Side-chain swaps in a minibinder against a stress responsive A/B barrel domain protein

The starting design is a 77-residue minibinder modelled against a stress responsive A/B barrel domain protein from unclassified Candidatus Fermentibacteria. All structures and effects on binding described here come from prediction, not from laboratory measurement.

Target sequence: MVRHVVMWKVRESGEPGAGPVNALRVKRALESLNGRIPGLKRLEVSVGRSSQPESSEIVLFSEFESMEALEGYREHPAHTAVLPIVRSVCSERRGVDYETD

Starting design: GAARLRRVTFSGEMSWKDSPWVRAAAELILRRILGPGNDDVLEEQLRRFDEQVARARAATSDGDAFLRIVLEFLANR

Modelled complex:
């Protein structure tokens, strides 16, 4: 099994309340990939519910059947279609990929 | 055990400034492992995670501490 974990910051906005709304847009867009990507077993997005402004973040947790499935996900049209929303809302991407049993 | 994690790849810069992000990731991972209805266990595990972060910050000040925390935390699951 391959796990793909990604963390982003939500961009600062001058508009009150825009950050949480934008984080939910990203969550919905990414979670919509469930059932659409070959070899994707699970994809869950958490928004920073335990932190205040300095920790406005989005965390993607995903599991793939194989490294080949993860590589296919990166190139899949459905994944590519959600990248503009992620780029507009998020910054400072950090990720970890690893194999596990 | 810890020896079961393979082909670990990191992207982006890791630092102690990312502690809230690391904690959010740890909580998501724990919820996935523990499943629903385990909030008491989740809170205890997050407390242990916070202790590991504090210990690592006392021992080092760079991104390798983040990697070690994540790997040790996952290995104990």
């Amino acid at each position: 099994m391959v796990r793909h974990v990604v963390m982003w910051k939500v961009r600062e906005s001058g508009e009150p309340g825009a950050g949480p709304v934008n984080a939910l847009r990203v969550k919905r867009a990414l979670e919509s990939l469930n059932g659409r990507i070959p070899g994707l077993k699970r994809l869950e997005v958490s928004v920073g519910r335990s932190s205040q402004p300095e920790s406005s973040e989005i965390v993607l947790f995903s599991e793939f059947e194989s490294m080949e499935a993860l590589e296919g996900y990166r190139e899949h049209p459905a994944h590519t279609a959600v990248l503009p929303i992620v780029r507009s809302v998020c910054s400072e991407r950090r990720g970890v990929d690893y194999e596990t049993d | 055990g810890a020896a079961r994690l393979r082909r670990v790849t990191f992207s982006g810069e890791m630092s102690w400034k990312d502690s809230p992000w690391v904690r959010a990731a740890a909580e998501l991972i724990l919820r996935r492992i523990l499943g629903p209805g385990n909030d008491d266990v989740l809170e205890e595990q997050l407390r242990r995670f916070d202790e590991q972060v504090a210990r690592a910050r006392a021992a080092t000040s760079d991104g390798d501490a983040f990697l070690r925390i994540v790997l040790e935390f996952l290995a104990n699951r």

The binder's first strand lies alongside a target strand, with backbone hydrogen bonds joining binder Arg6, Thr9 and Ser11 to target Glu99, Asp97 and Gly95, respectively. Binder Leu5 and Val8 rest on target Tyr98, and binder Phe10 on target Val96. The binder's first helix contributes Asp18, Trp21, Ala25 and Leu28, while its Arg31 and Arg32 sit near target arginines. Each design below is compared with the reference, meaning the best design up to that point.

1. Phe10Met is expected to hurt binding. Phe10, on the binder's first strand, covers target Val96, whereas the methionine design cannot be placed with confidence. A flexible chain may be a poor substitute for a broad, rigid ring here.

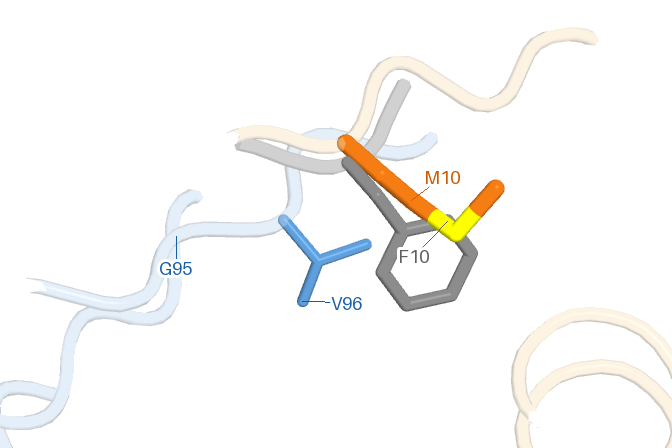
Phe10Met beside target Gly95 and Val96, with the old side chain gray, the new one orange and target residues blue. The close-ups each come from a single predicted structure, whose polar contacts are dashed; the description keeps to bonds found in a majority of the models.

2. Gly12Ala is also predicted to hurt. This strand glycine only grazes target Arg93 and Arg94, and with alanine no reliable binding arrangement emerges. Such faint contacts do not explain the loss.

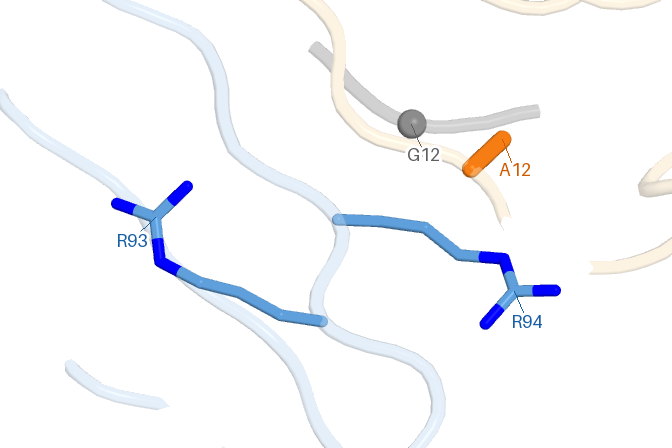
Gly12Ala with target Arg93 and Arg94.

3. Arg6Lys + Glu27Gln is expected to hurt. Binder Arg6 forms salt bridges with target Glu99 and Asp101, while Glu27, on the first helix, just brushes target Ser50. The new design has no dependable placement. Lysine keeps the charge but offers less reach and hydrogen bonding than arginine, although either swap could be responsible.

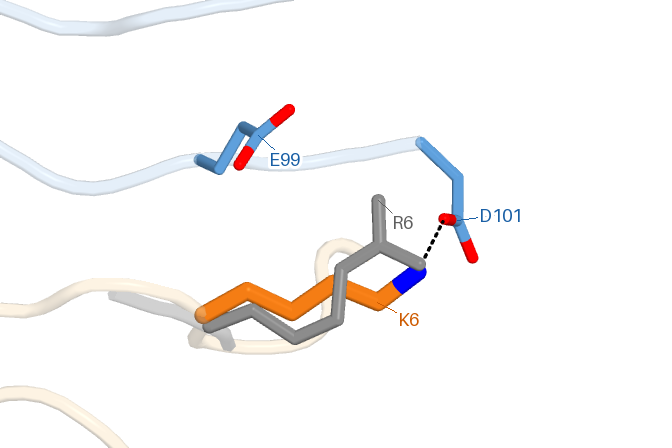
Arg6Lys with target Glu99 and Asp101.

4. Trp21Arg is expected to help, and becomes the reference. On the first helix, tryptophan lies against a highly charged patch of target Lys9, Glu57, Glu92 and Arg94. Arginine still leans on Lys9 and Glu92, but adds salt bridges to both glutamates and a hydrogen bond to the Glu92 backbone. These plausibly outweigh its closeness to the like charge of Arg94. Binder Ala75 also gains a backbone hydrogen bond to target Tyr98.

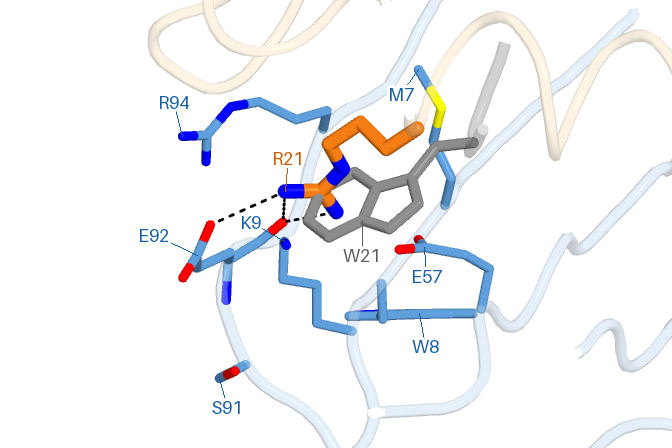
Trp21Arg among target Met7, Trp8, Lys9, Glu57, Ser91, Glu92 and Arg94.

5. Asp18Phe should hurt considerably, according to the prediction. The helix aspartate pairs with target Arg94, and the phenylalanine design finds no convincing position. The loss of that charge pair, the added bulk, or both may be the cause.

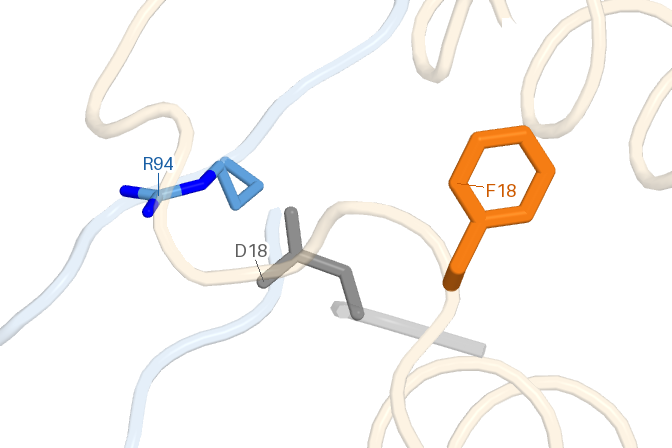
Asp18Phe, laid onto the earlier design's pose, near target Arg94.

6. Arg7Gln + Asp18Ala is expected to hurt badly. Binder Arg7, on the first strand, lies against target Met67 and forms a salt bridge with target Glu99, while Asp18 pairs with target Arg94. Both charges are removed, and the model cannot settle on a complex. The result fits a need for complementary charges, without separating the two swaps.

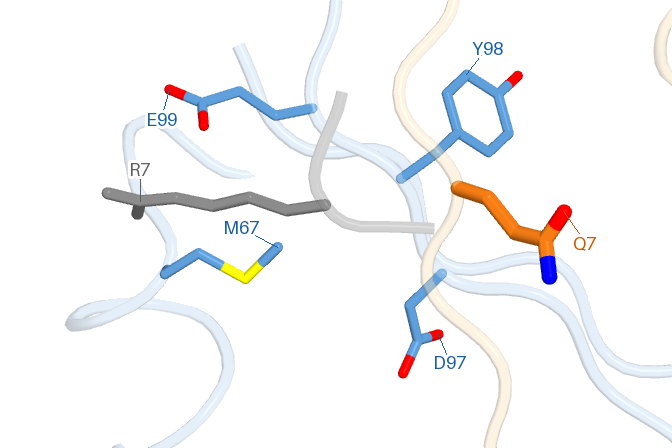
Arg7Gln, laid onto the earlier design's pose, with target Met67, Asp97, Tyr98 and Glu99.

7. Ile33Val + Asp62Ser is expected to help, and both swaps are carried forward. Neither binder position, 33 on the first helix or 62 in a loop, touches the target consistently before or after. The contacts therefore leave the gain unexplained, and neither swap can be given the credit.

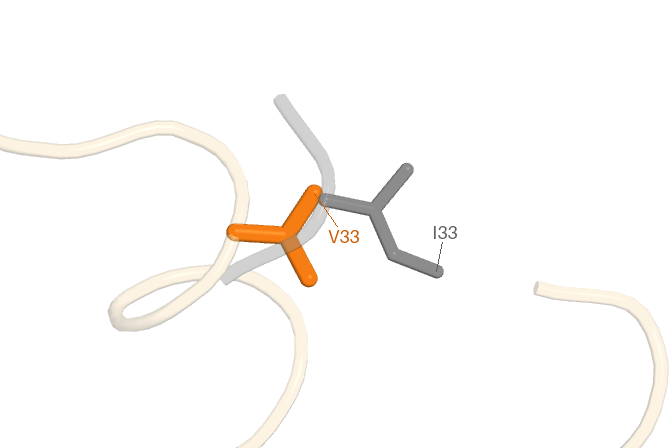
Ile33Val, with no target residue close enough to be drawn.

8. Gly12Ala + Ser15Pro is predicted to hurt severely. On the first strand, Gly12 skims target Arg93 and Arg94, and Ser15 has no lasting target contact. The new design cannot be positioned reliably. Proline restricts the backbone and removes an amide hydrogen, which could disturb the strand, but this pair alone cannot establish that.

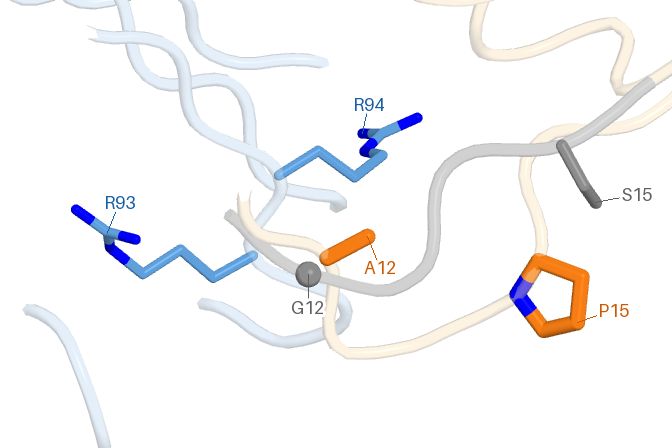
Gly12Ala + Ser15Pro near target Arg93 and Arg94.

9. Ala25Glu is expected to hurt a great deal. The small helix alanine sits against target Met7, and the glutamate design yields no trustworthy arrangement. A longer, charged side chain probably fits poorly against this nonpolar spot.

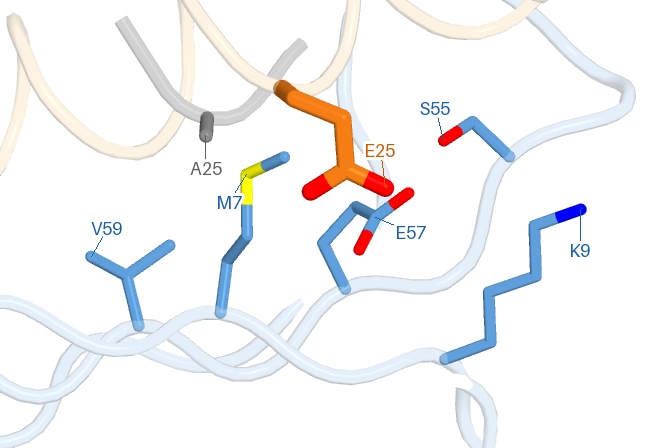
Ala25Glu, laid onto the earlier design's pose, with target Met7, Lys9, Ser55, Glu57 and Val59.

10. Leu5Ile is expected to make little difference, so the reference stands. Both residues rest on target Tyr98 from the first strand, suggesting that either hydrophobic shape serves. Binder Arg7 loses its contact with target Met67 at no evident cost.

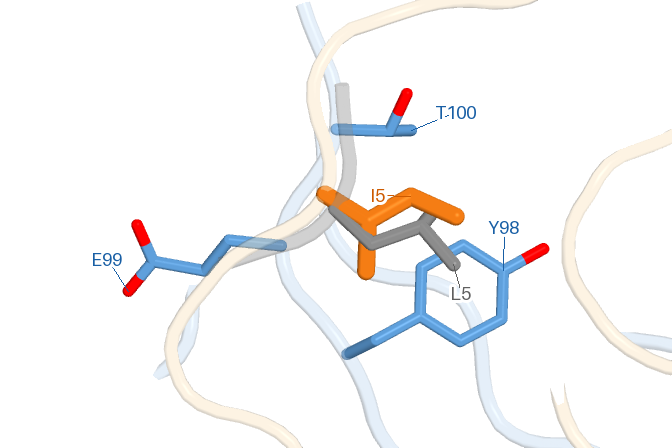
Leu5Ile with target Tyr98, Glu99 and Thr100.

11. Arg32Phe is expected to hurt. In the reference, this helix arginine forms a salt bridge with target Glu44. Phenylalanine touches target Arg42, Glu44 and Phe61, but cannot pair with a charge. The wider packing apparently fails to repay the lost salt bridge.

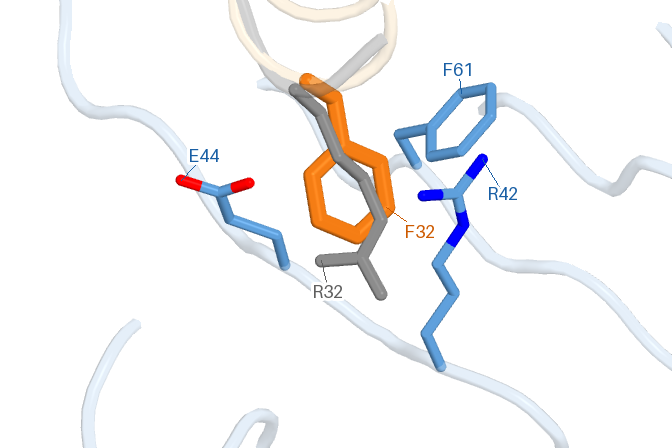
Arg32Phe, with the old binder laid onto the new pose, beside target Arg42, Glu44 and Phe61.

12. Gly12Ala, on the present reference, has essentially no predicted effect and is not kept. Alanine loses glycine's light touch on target Arg93 and Arg94. Binder Ser11 trades its hydrogen bond to Arg93 for packing on Arg94, and binder Glu13 loses its backbone hydrogen bond to Arg94. The contrast with design 2 suggests that the swap's effect depends on the surrounding sequence. It also points to Ser15Pro, alone or in combination, as the problem in design 8.

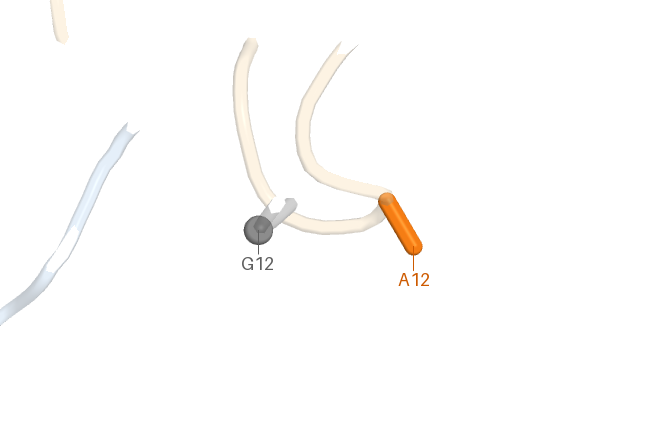
Gly12Ala, with the old binder laid onto the new pose and no target residue close enough to be drawn.

13. Glu72Pro is expected to help, giving a new reference. Neither residue at this second-strand position holds a steady contact with the target, but the binder shifts. Its Glu13 now pairs backbone to backbone with target Arg93, Ser15 makes a backbone hydrogen bond to target Arg94, and Val8 gains packing on target Tyr98. Binder Arg6 gives up its salt bridge to target Glu99. The benefit seems indirect, perhaps arising from the extended strand pairing.

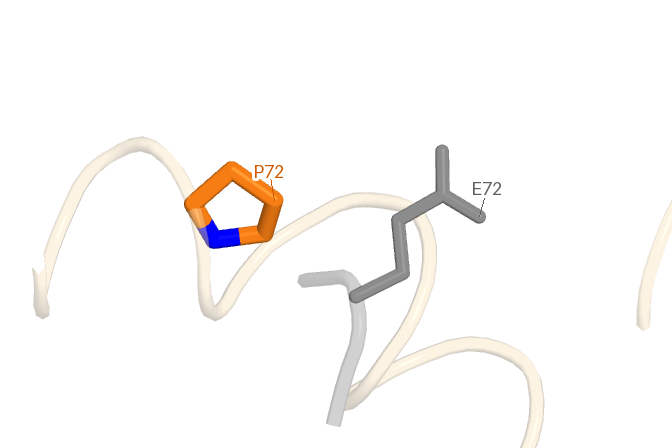
Glu72Pro, with the old binder laid onto the new pose and no target residue close enough to be drawn.

14. For Pro20Ala, the prediction is that it hurts markedly. Both residues, on the first helix, touch target Pro53. However, the newly gained backbone bonds of binder Glu13 and Ser15 disappear, as does the packing of binder Trp16 on target Met7. Proline's rigidity may hold the neighbouring segment in a favorable shape.

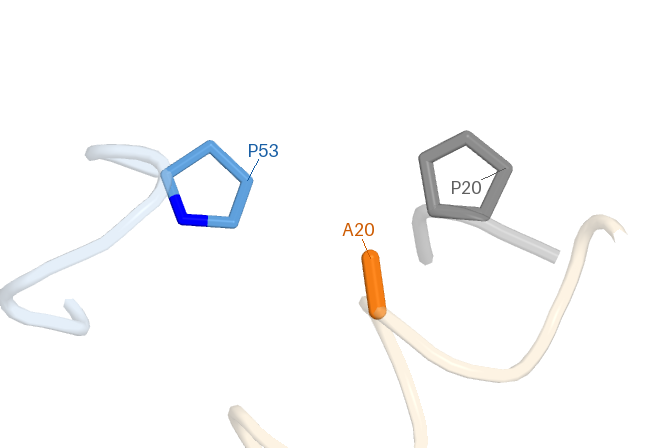
Pro20Ala against target Pro53.

15. Arg21Ser is expected to hurt substantially. Arginine forms salt bridges with target Glu57 and Glu92 and a hydrogen bond to target Ser55. Serine touches target Met7 and hydrogen bonds to Glu57, but the salt bridges are gone, the binder moves, and its Glu13 and Ser15 lose their backbone bonds. Together with design 4, this suggests that the site favors both length and positive charge.

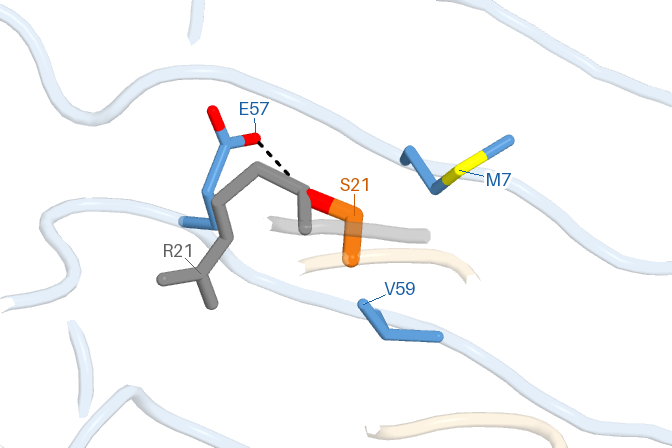
Arg21Ser, with the old binder laid onto the new pose, near target Met7, Glu57 and Val59.

16. A large predicted loss comes with Gly12Gln. Like glycine, glutamine only brushes target Arg93 and Arg94. Binder Asp18 regains its salt bridge to Arg94, but binder Ser19 loses a hydrogen bond to that residue and binder Trp16 leaves target Gly95. Since alanine is at best neutral here, a larger side chain may unsettle nearby contacts while adding little of its own.

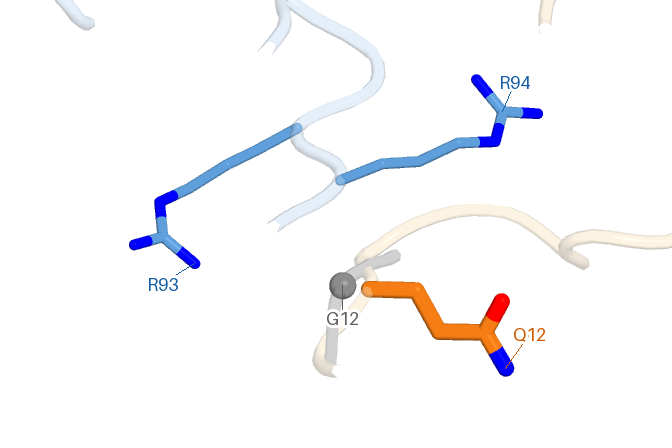
Gly12Gln with target Arg93 and Arg94.

17. Ala75Ile is expected to hurt sharply. On the second strand, alanine lies against target Phe61 and makes a backbone hydrogen bond to target Arg42. Isoleucine instead meets target Tyr98 in a shifted complex, and the backbone bonds of binder Glu13 and Ser15 are again lost. The branched side chain is probably too bulky for the earlier arrangement.

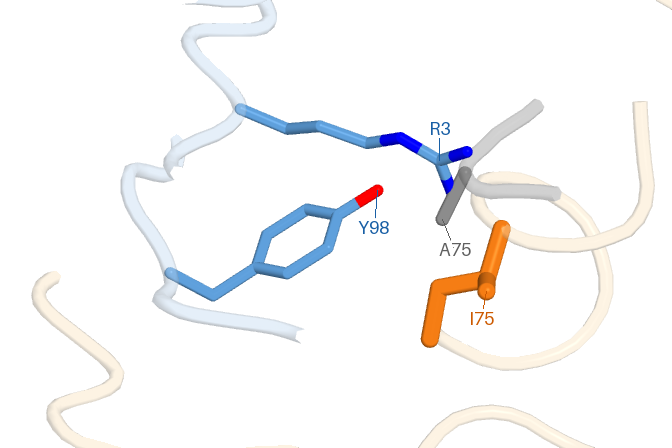
Ala75Ile, with the old binder laid onto the new pose, near target Arg3 and Tyr98.

18. Phe66Arg is expected to help, and is kept. The second-strand phenylalanine lies on target Val5 and Met7, whereas arginine has no stable target contact. The binder repositions, and its Arg7 takes over backbone pairing with target Glu99 from Arg6 and packs on target Met67. Binder Leu5 leaves target Tyr98, and Arg6 loses its salt bridge to target Asp101. The gain presumably comes from this rearrangement, since the new side chain supplies no interaction of its own.

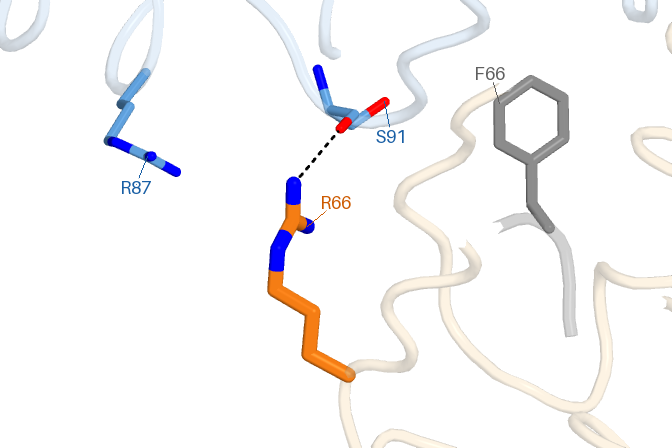
Phe66Arg, with the old binder laid onto the new pose, near target Arg87 and Ser91.

Design 18 is the best overall, carrying Trp21Arg + Ile33Val + Asp62Ser + Phe66Arg + Glu72Pro. It is predicted to bind far better than the starting design, and its interface is modelled with confidence.

Final design: GAARLRRVTFSGEMSWKDSPRVRAAAELILRRVLGPGNDDVLEEQLRRFDEQVARARAATSSGDARLRIVLPFLANR

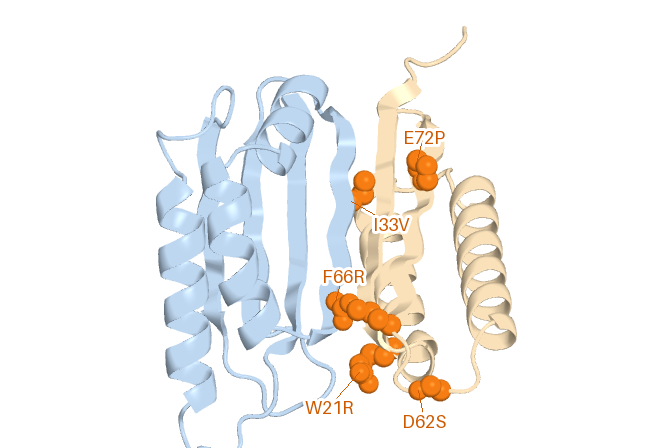
The final complex, with the target pale blue, the binder pale orange and side chains that differ from the start as orange spheres.

The predictions favor a binder that pairs its backbone along the target strand from Arg93 to Glu99, finally through binder Glu13, Ser11, Thr9 and Arg7. Beside this pairing, they favor hydrophobic cover for target Met7, Val96 and Tyr98, supplied by binder Val8, Ile29 and Val33, while binder Phe10 and Ala25 end up against target Arg94. Long, positive side chains suit the target's acidic residues: binder Arg7 meets Glu99, Arg21 meets Glu92 and Arg77 meets Asp101.

The predictions also favor keeping the binder's ring at position 10, proline at 20 and small residues at 12, 25 and 75. They argue against serine at 21, phenylalanine at 18 or 32 and, less certainly, proline at 15. The charge pairs made by positions 18 and 32 belong to earlier arrangements, however, and are absent from the final one. Because swaps at 66 and 72 are expected to help without themselves touching the target, each change is best judged by how the whole binder settles against the target strand.